# Shaping a minibinder against an ABC transporter substrate-binding protein

The target, a substrate-binding protein from Hyphomicrobiales: MSRRAALGLLAIPFIATLPAHAEQPPQRIVCLDHGLTETLLMLGVRPIAVPNRESWEAWVVEPPLPPEIADIGTLLEPNLEFLQQLRPDIILSIPFLDGIKPLLERIAPVTSISIYAEDGQPYERSVAATRQLAQLVGKVEEGEALIRETEEKFAEIRLRLEPLSERPIYVVSFLDPRNVRVYGRKSLFQEVFDRIGIRNAWTAETNYWGFSTVGIDGLAGSSNARLAYLDPLPTGATGTLTESPVWNAMPFVRSRSMLHLPPVLMFGTLPSATRFAQVLADALTAESANG

The starting design, an 80-residue minibinder: MRRKYTEEDLRILKFLIDYYAKTGDKEIFRILVKILLEIYKEYRESGDDEIREFLRKVLLHFFEYYPKFELPFSDVFYKR

In silico complex, binder last:
Amino acid sequence: MSRRAALGLLAIPFIATLPAHAEQPPQRIVCLDHGLTETLLMLGVRPIAVPNRESWEAWVVEPPLPPEIADIGTLLEPNLEFLQQLRPDIILSIPFLDGIKPLLERIAPVTSISIYAEDGQPYERSVAATRQLAQLVGKVEEGEALIRETEEKFAEIRLRLEPLSERPIYVVSFLDPRNVRVYGRKSLFQEVFDRIGIRNAWTAETNYWGFSTVGIDGLAGSSNARLAYLDPLPTGATGTLTESPVWNAMPFVRSRSMLHLPPVLMFGTLPSATRFAQVLADALTAESANG
Amino acid sequence: MRRKYTEEDLRILKFLIDYYAKTGDKEIFRILVKILLEIYKEYRESGDDEIREFLRKVLLHFFEYYPKFELPFSDVFYKR
């Protein structure tokens, strides 16, 4: 007796009903934050428009921003008429922009996703944001893969950097020849350091965003530190710095312990964290090979 | 006839920035944005380095609270 010969005595077909209100992932996404945009691109999702599009190559670099993504203007002067003409399904924002949220809500639903907060932890908030975005856009498995791949990359880099990790590192962006942002507690860069086994030379207080703005002489507190500094450099900084007695007296200048890094988005998400780890590791490895 | 920005102007703008950062007053934000964009327009139209330097000092203070607004003003700090 075959189980496949089961009796069709009463086979009433079920009429499958589709949910009347089944939701689909949004298709027309406007994303107001480059950090959220870089995560969307890593999930394989392209917003239809972003602000400040022309700044991507100078400040974010990777992943590449697809050319078809429109520019809605600057965050200070968004082209609301154009934004309305785009007919977005959703606008992705951050709490930093909540002041214009009522204006944006006239155009489309706004979802605000937090990366920075007073108590810090931008890495864990970037993980949470990755999950939130992945769920929103129907890419949950891709989101988990991105998180896992990020952690695996840090573990790989930690092993690679172990023999090069004895000296602490200042991470800075130059604002002018005399002033820098130095990144420390509450920054994404600090949390990358923690995961790749590098000590931060800046142990003093930082603001809400995880940096302090200091004169270049403020970097003299650690005599053994390397200096990692990010592009872009301000106009005229190189020439002015090389002539500065204060600069030339810095331990890391005298010991030639400086690492010039390509641009990394300073207030980004997981792709920025991975990029920072990679460009730092490459610079440290190159310095060791030359020296 | 050249616009001349003073140290008193700088002090007033820094005060308004601090006041907005403390209070979240949306009218103060609107006024600040208007002032910053007018000074920036004046710089773009004139190429005057004194205007650029004044705006740069104001923006350095503004960016202590609002660093993500740096992108719209990048040519105040960096070559294109």
């Amino acid at each position: 007796m075959s189980r496949r010969a089961a009796l069709g005595l009463l086979a009433i077909p079920f009429i499958a009903t589709l949910p009347a209100h089944a939701e689909q992932p949004p298709q027309r996404i406007v994303c107001l934050d480059h950090g959220l945009t870089e995560t969307l691109l890593m999930l394989g999702v392209r917003p239809i428009a972003v602000p400040n599009r022309e700044s991507w190559e100078a400040w974010v670099v990777e992943p590449p921003l697809p050319p078809e993504i429109a520019d809605i203007g600057t965050l200070l002067e968004p082209n609301l008429e154009f934004l309305q003409q785009l007919r977005p399904d959703i606008i992705l924002s951050i709490p930093f922009l909540d002041g214009i949220k009522p204006l944006l809500e006239r155009i489309a639903p706004v979802t605000s996703i937090s990366i920075y907060a007073e108590d810090g932890q931008p890495y864990e908030r970037s993980v949470a944001a990755t999950r939130q975005l992945a769920q929103l856009v129907g890419k949950v498995e891709e989101g988990e893969a991105l998180i896992r791949e990020t952690e695996e990359k840090f573990a790989e880099i930690r092993l690679r950097l172990e023999p090069l990790s004895e000296r602490p590192i200042y991470v800075v962006s130059f604002l002018d020849p005399r002033n820098v942002r130095v990144y420390g507690r509450k920054s994404l860069f600090q949390e990358v350091f923690d995961r790749i086994g590098i000590r931060n030379a800046w142990t003093a207080e930082t603001n809400y965003w995880g940096f302090s703005t200091v004169g270049i002489d403020g970097l003299a507190g650690s005599s053994n530190a390397r200096l990692a500094y990010l592009d872009p450099l301000p106009t005229g900084a190189t020439g002015t710095l090389t002539e500065s007695p204060v600069w030339n007296a810095m331990p890391f200048v005298r010991s030639r312990s400086m690492l010039h890094l390509p641009p990394v988005l300073m207030f980004g998400t997981l792709p920025s964290a991975t990029r920072f780890a990679q460009v730092l590791a490459d610079a440290l490895t190159a310095e060791s090979a030359n020296g | 006839m050249r616009r001349k920005y003073t140290e008193e102007d700088l002090r007033i703008l820094k005060f308004l920035i601090d006041y907005y950062a403390k209070t979240g007053d949306k009218e103060i934000f609107r006024i600040l944005v208007k002032i910053l964009l007018e000074i920036y327009k004046e710089y773009r139209e004139s190429g005057d380095d004194e205007i650029r330097e004044f705006l740069r000092k104001v923006l350095l203070h503004f960016f202590e609270y609002y660093p993500k607004f740096e992108l719209p003003f990048s040519d105040v700090f960096y070559k294109r």

The target offers a hydrophobic patch around L76 and F96, an aromatic wall of W209, F211 and F267, and a surface around W59. Charged D33, D176 and R181 lie among them. The binder meets this site with helices 2, 3 and 4 and its tail.

All structures and outcomes here are computed, with no laboratory measurement behind them. Each round edits the parent sequence, the best design up to that point.

## The end of helix 3 and helix 4

Round 1 tries E64L, which is disfavored by the calculation. At the end of binder helix 3, E64 hydrogen-bonds to target T213 and, through its backbone, to target N207. Leucine rests against T213 but makes neither bond, suggesting that this spot suits a polar residue. The parent sequence stays.

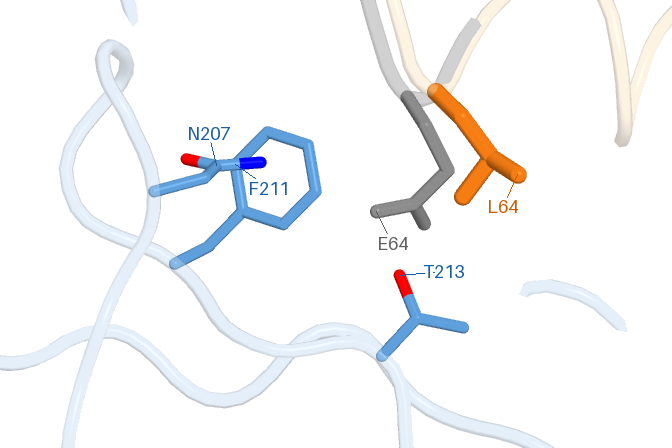
E64L beside target N207, F211 and T213, with the old side chain gray, the new one orange and target residues blue. Only one of the repeated predictions is pictured each time, with dashes for its possible hydrogen bonds; some don't hold up in repeat predictions, and the text doesn't count them.

In round 2, the calculation favors P72L. The helix 4 proline touches target T74, whereas leucine reaches target N52 and L76, and binder S74 gains a hydrogen bond to target W59. A longer nonpolar side chain probably covers the edge of the hydrophobic patch better. The edit is carried forward.

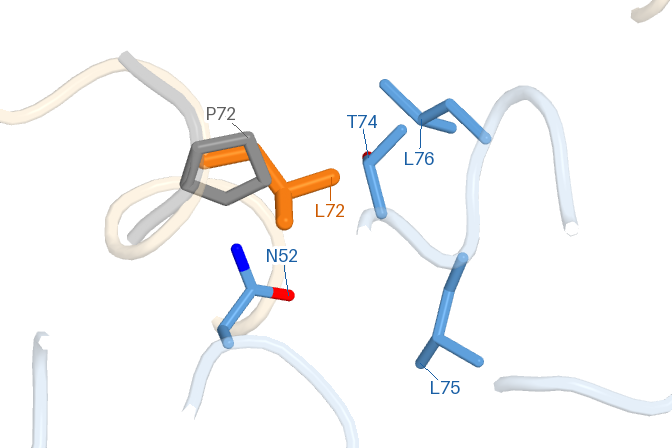
P72L with target N52, T74, L75 and L76.

Round 3, L71F, leaves the calculation essentially unmoved. The ring keeps leucine's contacts with target S55 and W59 and adds H34 and N52, including a backbone hydrogen bond to N52. These extra contacts bring no evident gain, and the edit is not kept.

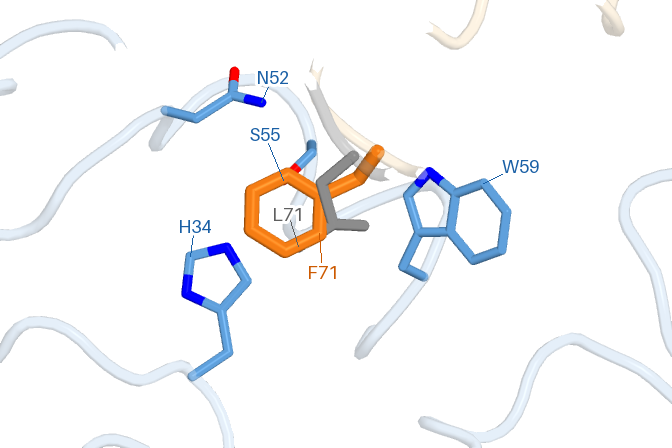
L71F with target H34, N52, S55 and W59.

## The face toward the aromatic wall

Y43W+E64D+K68L+F69L, in round 4, comes out about even. Binder position 43 has no lasting target contact either way, and D64 preserves glutamate's hydrogen bonds. L68 gives up the salt bridge to target D33 and keeps only F267, while L69 retains target L76 and F96 but loses L97. A new salt bridge from binder K41 to target E77 may compensate. The parent sequence is unchanged.

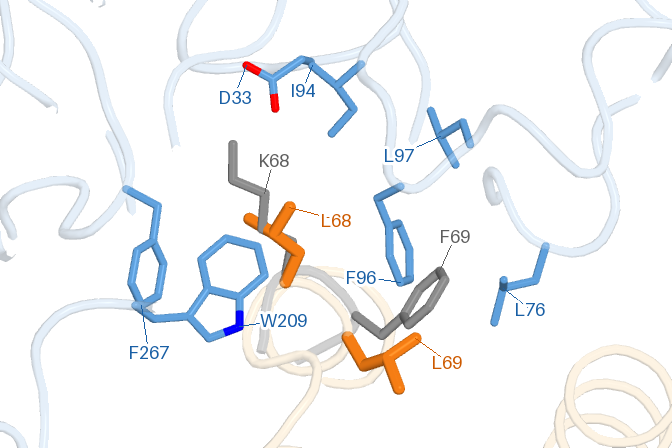
K68L+F69L with target D33, L76, I94, F96, L97, W209 and F267.

Round 5 brings R56N+K68H, strongly disfavored by the calculation and dropped. Asparagine, short and neutral, loses the salt bridge from helix 3 to target D176. Histidine keeps lysine's nonpolar neighbors but loses the D33 salt bridge and a hydrogen bond to the target's F267 backbone. Round 4 tolerates those losses at position 68, which casts suspicion on R56N without isolating it.

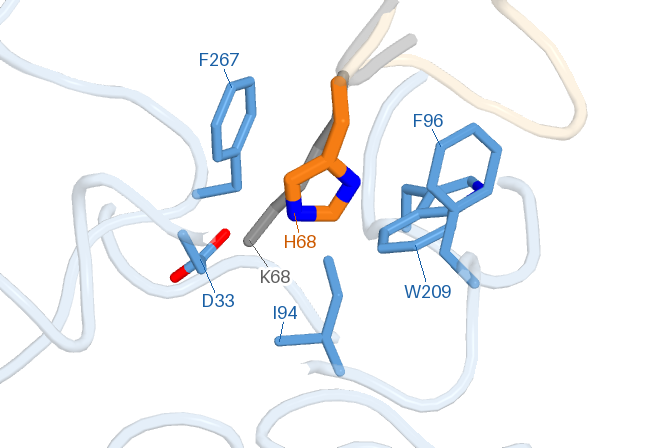
K68H with target D33, I94, F96, W209 and F267.

The calculation also strongly disfavors round 6, E64D+P67S+K68E, and yields no reliable placement of the binder. Only the old contacts can guide us: serine would shrink the proline nestled against target W209, F211 and F267, and glutamate would bring negative charge toward target D33. Either could be costly, and none of the edits is kept.

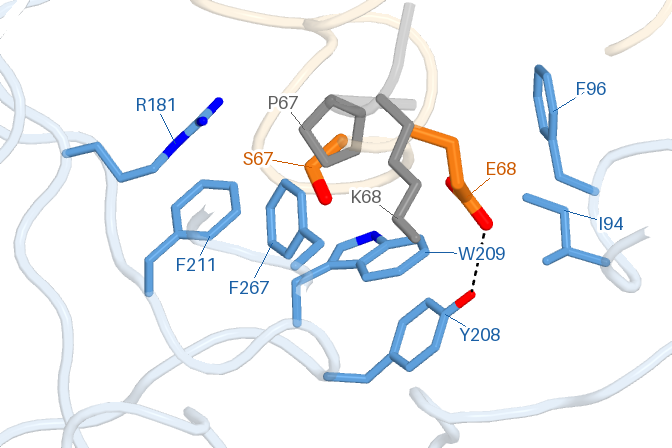
P67S+K68E with target I94, F96, R181, Y208, W209, F211 and F267.

In round 7, E64M+F69R is heavily disfavored and discarded. M64 makes no persistent contact. Binder F69 lies on target L76, F96 and L97, but in a shifted pose R69 sits by W59 and L175, hydrogen-bonding to S173 and the F174 backbone near the like-charged R181. The hydrophobic patch plausibly rejects a charge, though the loss at position 64 may contribute.

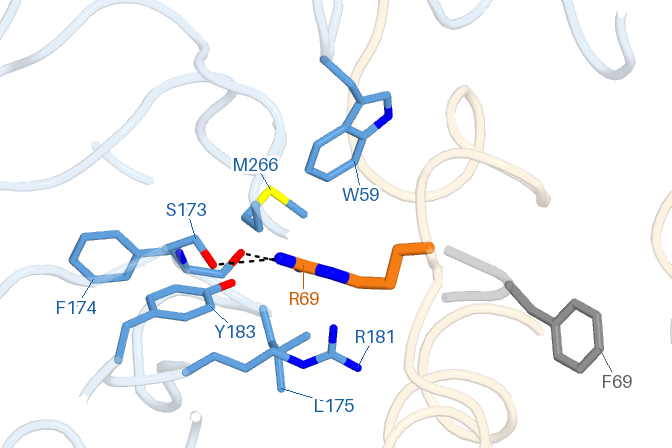
F69R, with the old binder laid onto the new pose, near target W59, S173, F174, L175, R181, Y183 and M266.

## Around W59 and the binder's tail

Round 8 pairs L60I+L71F and is favored by the calculation. In helix 3, isoleucine touches target L175 just as leucine does. F71 adds target H34 and L265 to S55 and W59, while a few contacts elsewhere disappear. Since L71F alone is neutral, the gain seems to need L60I, by itself or with the ring; the contacts do not show why. Both edits enter the parent sequence.

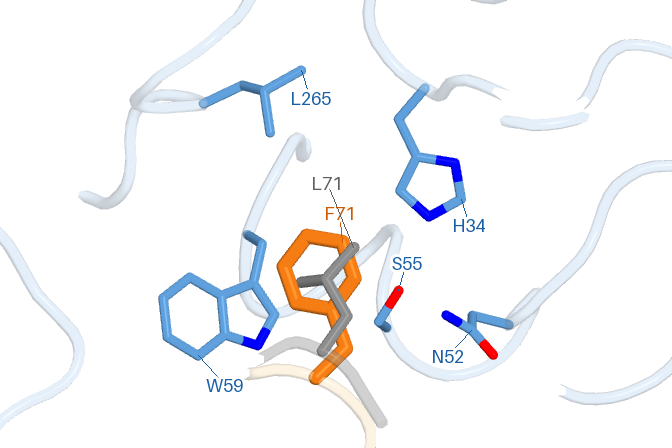
L71F with target H34, N52, S55, W59 and L265.

Y65F+L72F+Y78L makes little difference to the calculation in round 9. The bond from binder position 65 to target W209 uses the backbone, so it survives removal of the hydroxyl. F72 keeps target T74 but loses L76. In the tail, L78 keeps target W59 and P232, loses L233 and P234, and gains a backbone bond to T235. These edits are left behind.

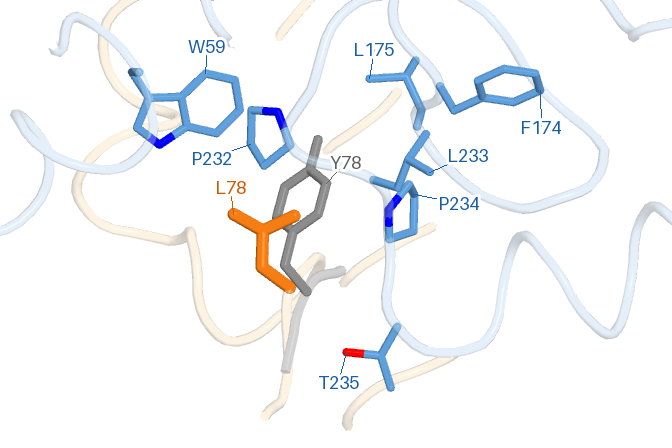
Y78L with target W59, F174, L175, P232, L233, P234 and T235.

Round 10, P67W+F69W+F77L+K79S, is sharply disfavored, and the binder cannot be placed with confidence. Tryptophans may overcrowd the aromatic wall and the L76/F96 patch. The other edits alter tail residues that hydrogen-bond to target T235 through their backbones, so the cause stays unresolved. The parent sequence stands.

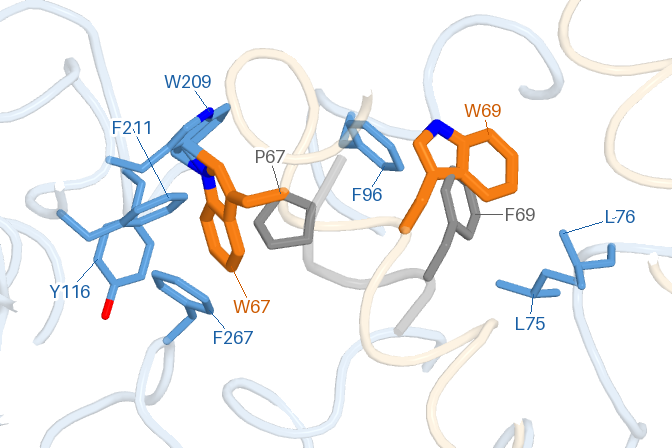
P67W+F69W with target L75, L76, F96, Y116, W209, F211 and F267.

## The polar contacts of helices 3 and 4

In round 11, E64Q is neither favored nor disfavored, and is not adopted. Glutamine keeps the backbone bond to target N207 and touches T213 without hydrogen-bonding to it. Taken with round 1, this suggests that polarity matters more here than negative charge.

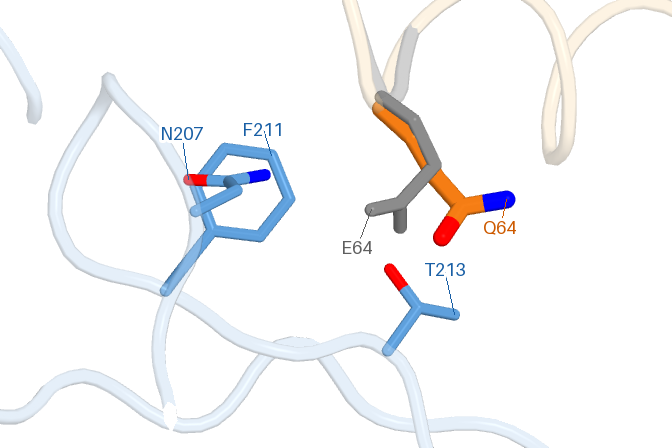
E64Q with target N207, F211 and T213.

V33F+R56K+F69L+E70F is strongly disfavored by the calculation in round 12, and is set aside. Binder F33 adds target F96 to its L76 contact, while L69 retreats to F96 alone. K56 only grazes target D176, losing the salt bridge. F70 lies against target W59, L175 and M266 but forfeits the salt bridge to R181. The lost polar pairings are plausible causes, though none is tested alone.

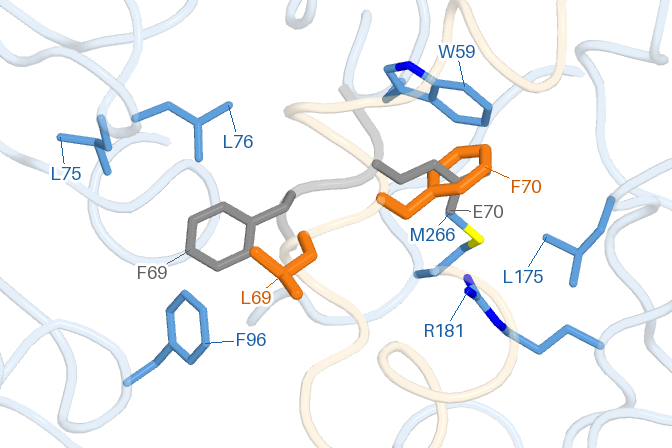
F69L+E70F with target W59, L75, L76, F96, L175, R181 and M266.

The calculation favors round 13, F63M+E70H+Y78H, and all three edits are kept. Binder M63, like the phenylalanine it replaces, only skims the target. H70 trades the R181 salt bridge for a hydrogen bond, keeps target W59 and adds M266. H78 retains only target P232, and binder F71 exchanges H34 and S55 for M266 and F267. Histidine may suit position 70 by combining a ring with a polar partner for R181, but the credit cannot be divided.

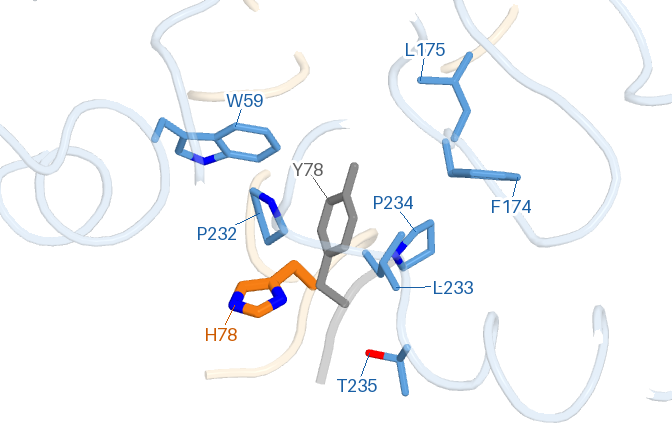
Y78H with target W59, F174, L175, P232, L233, P234 and T235.

## The rim of the interface

Round 14 introduces R11K+I12E+K26E+F29K, which the calculation favors. Binder positions 11 and 12, in helix 1, remain out of steady contact. In helix 2, two previously unengaged positions reach the target: E26 touches G99, and K29 lies along F96 and hydrogen-bonds to its backbone. This wider footprint may explain the gain, and the whole set is carried forward.

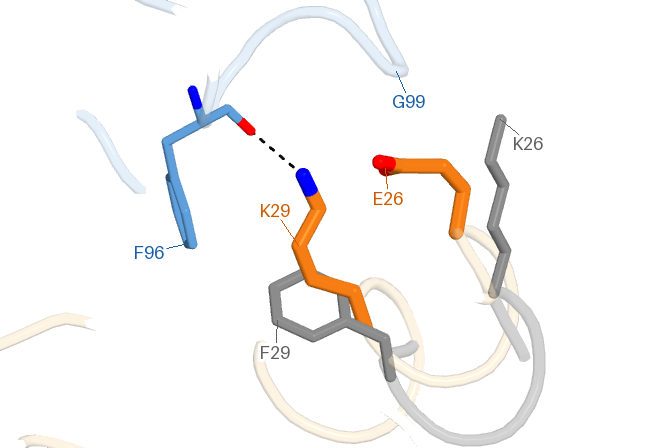
K26E+F29K with target F96 and G99.

M63Y, in round 15, is strongly disfavored by the calculation. Tyrosine, like methionine, only brushes target R181 and F211. Elsewhere, binder L37, Y66 and S74 lose contacts with target L76, W209 and W59, respectively. The ring may nudge the binder out of position, but its own contacts do not explain so large a drop. M63 stays.

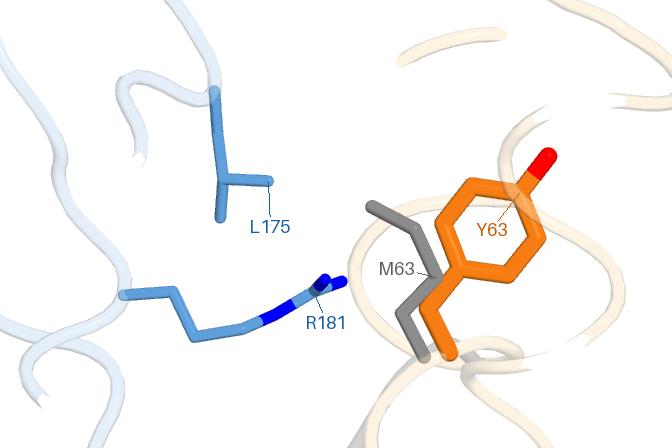
M63Y with target L175 and R181.

## The whole interface

The best design comes from round 14, is strongly favored over the start, and has a confidently predicted interface.

Its sequence: MRRKYTEEDLKELKFLIDYYAKTGDEEIKRILVKILLEIYKEYRESGDDEIREFLRKVLIHFMEYYPKFHFLFSDVFHKR

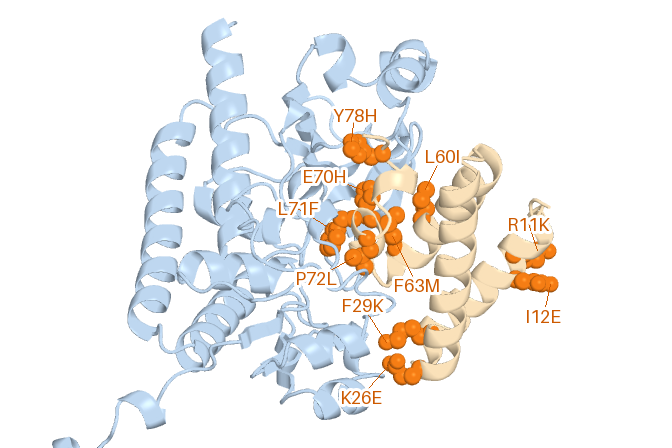
The final complex, with the target pale blue, the binder pale orange and side chains that differ from the start as orange spheres.

The predictions favor a nonpolar center in binder helix 4: compact P67 against the aromatic wall, F69 on target L76 and F96, F71 by W59, and leucine rather than proline at 72. Around it they favor a polar residue at 64, and designs with arginine at 56 near target D176, isoleucine at 60, histidine at 70 beside R181, and lysine at 29 reaching F96. The tail holds target T235 through backbone bonds, while position 78 tolerates several side chains.

The clearest things to avoid are leucine at 64 and tyrosine at 63. Replacing R56 or P67, placing an acid at 68, and putting arginine or tryptophan at 69 are also disfavored, though that evidence comes only from combined edits.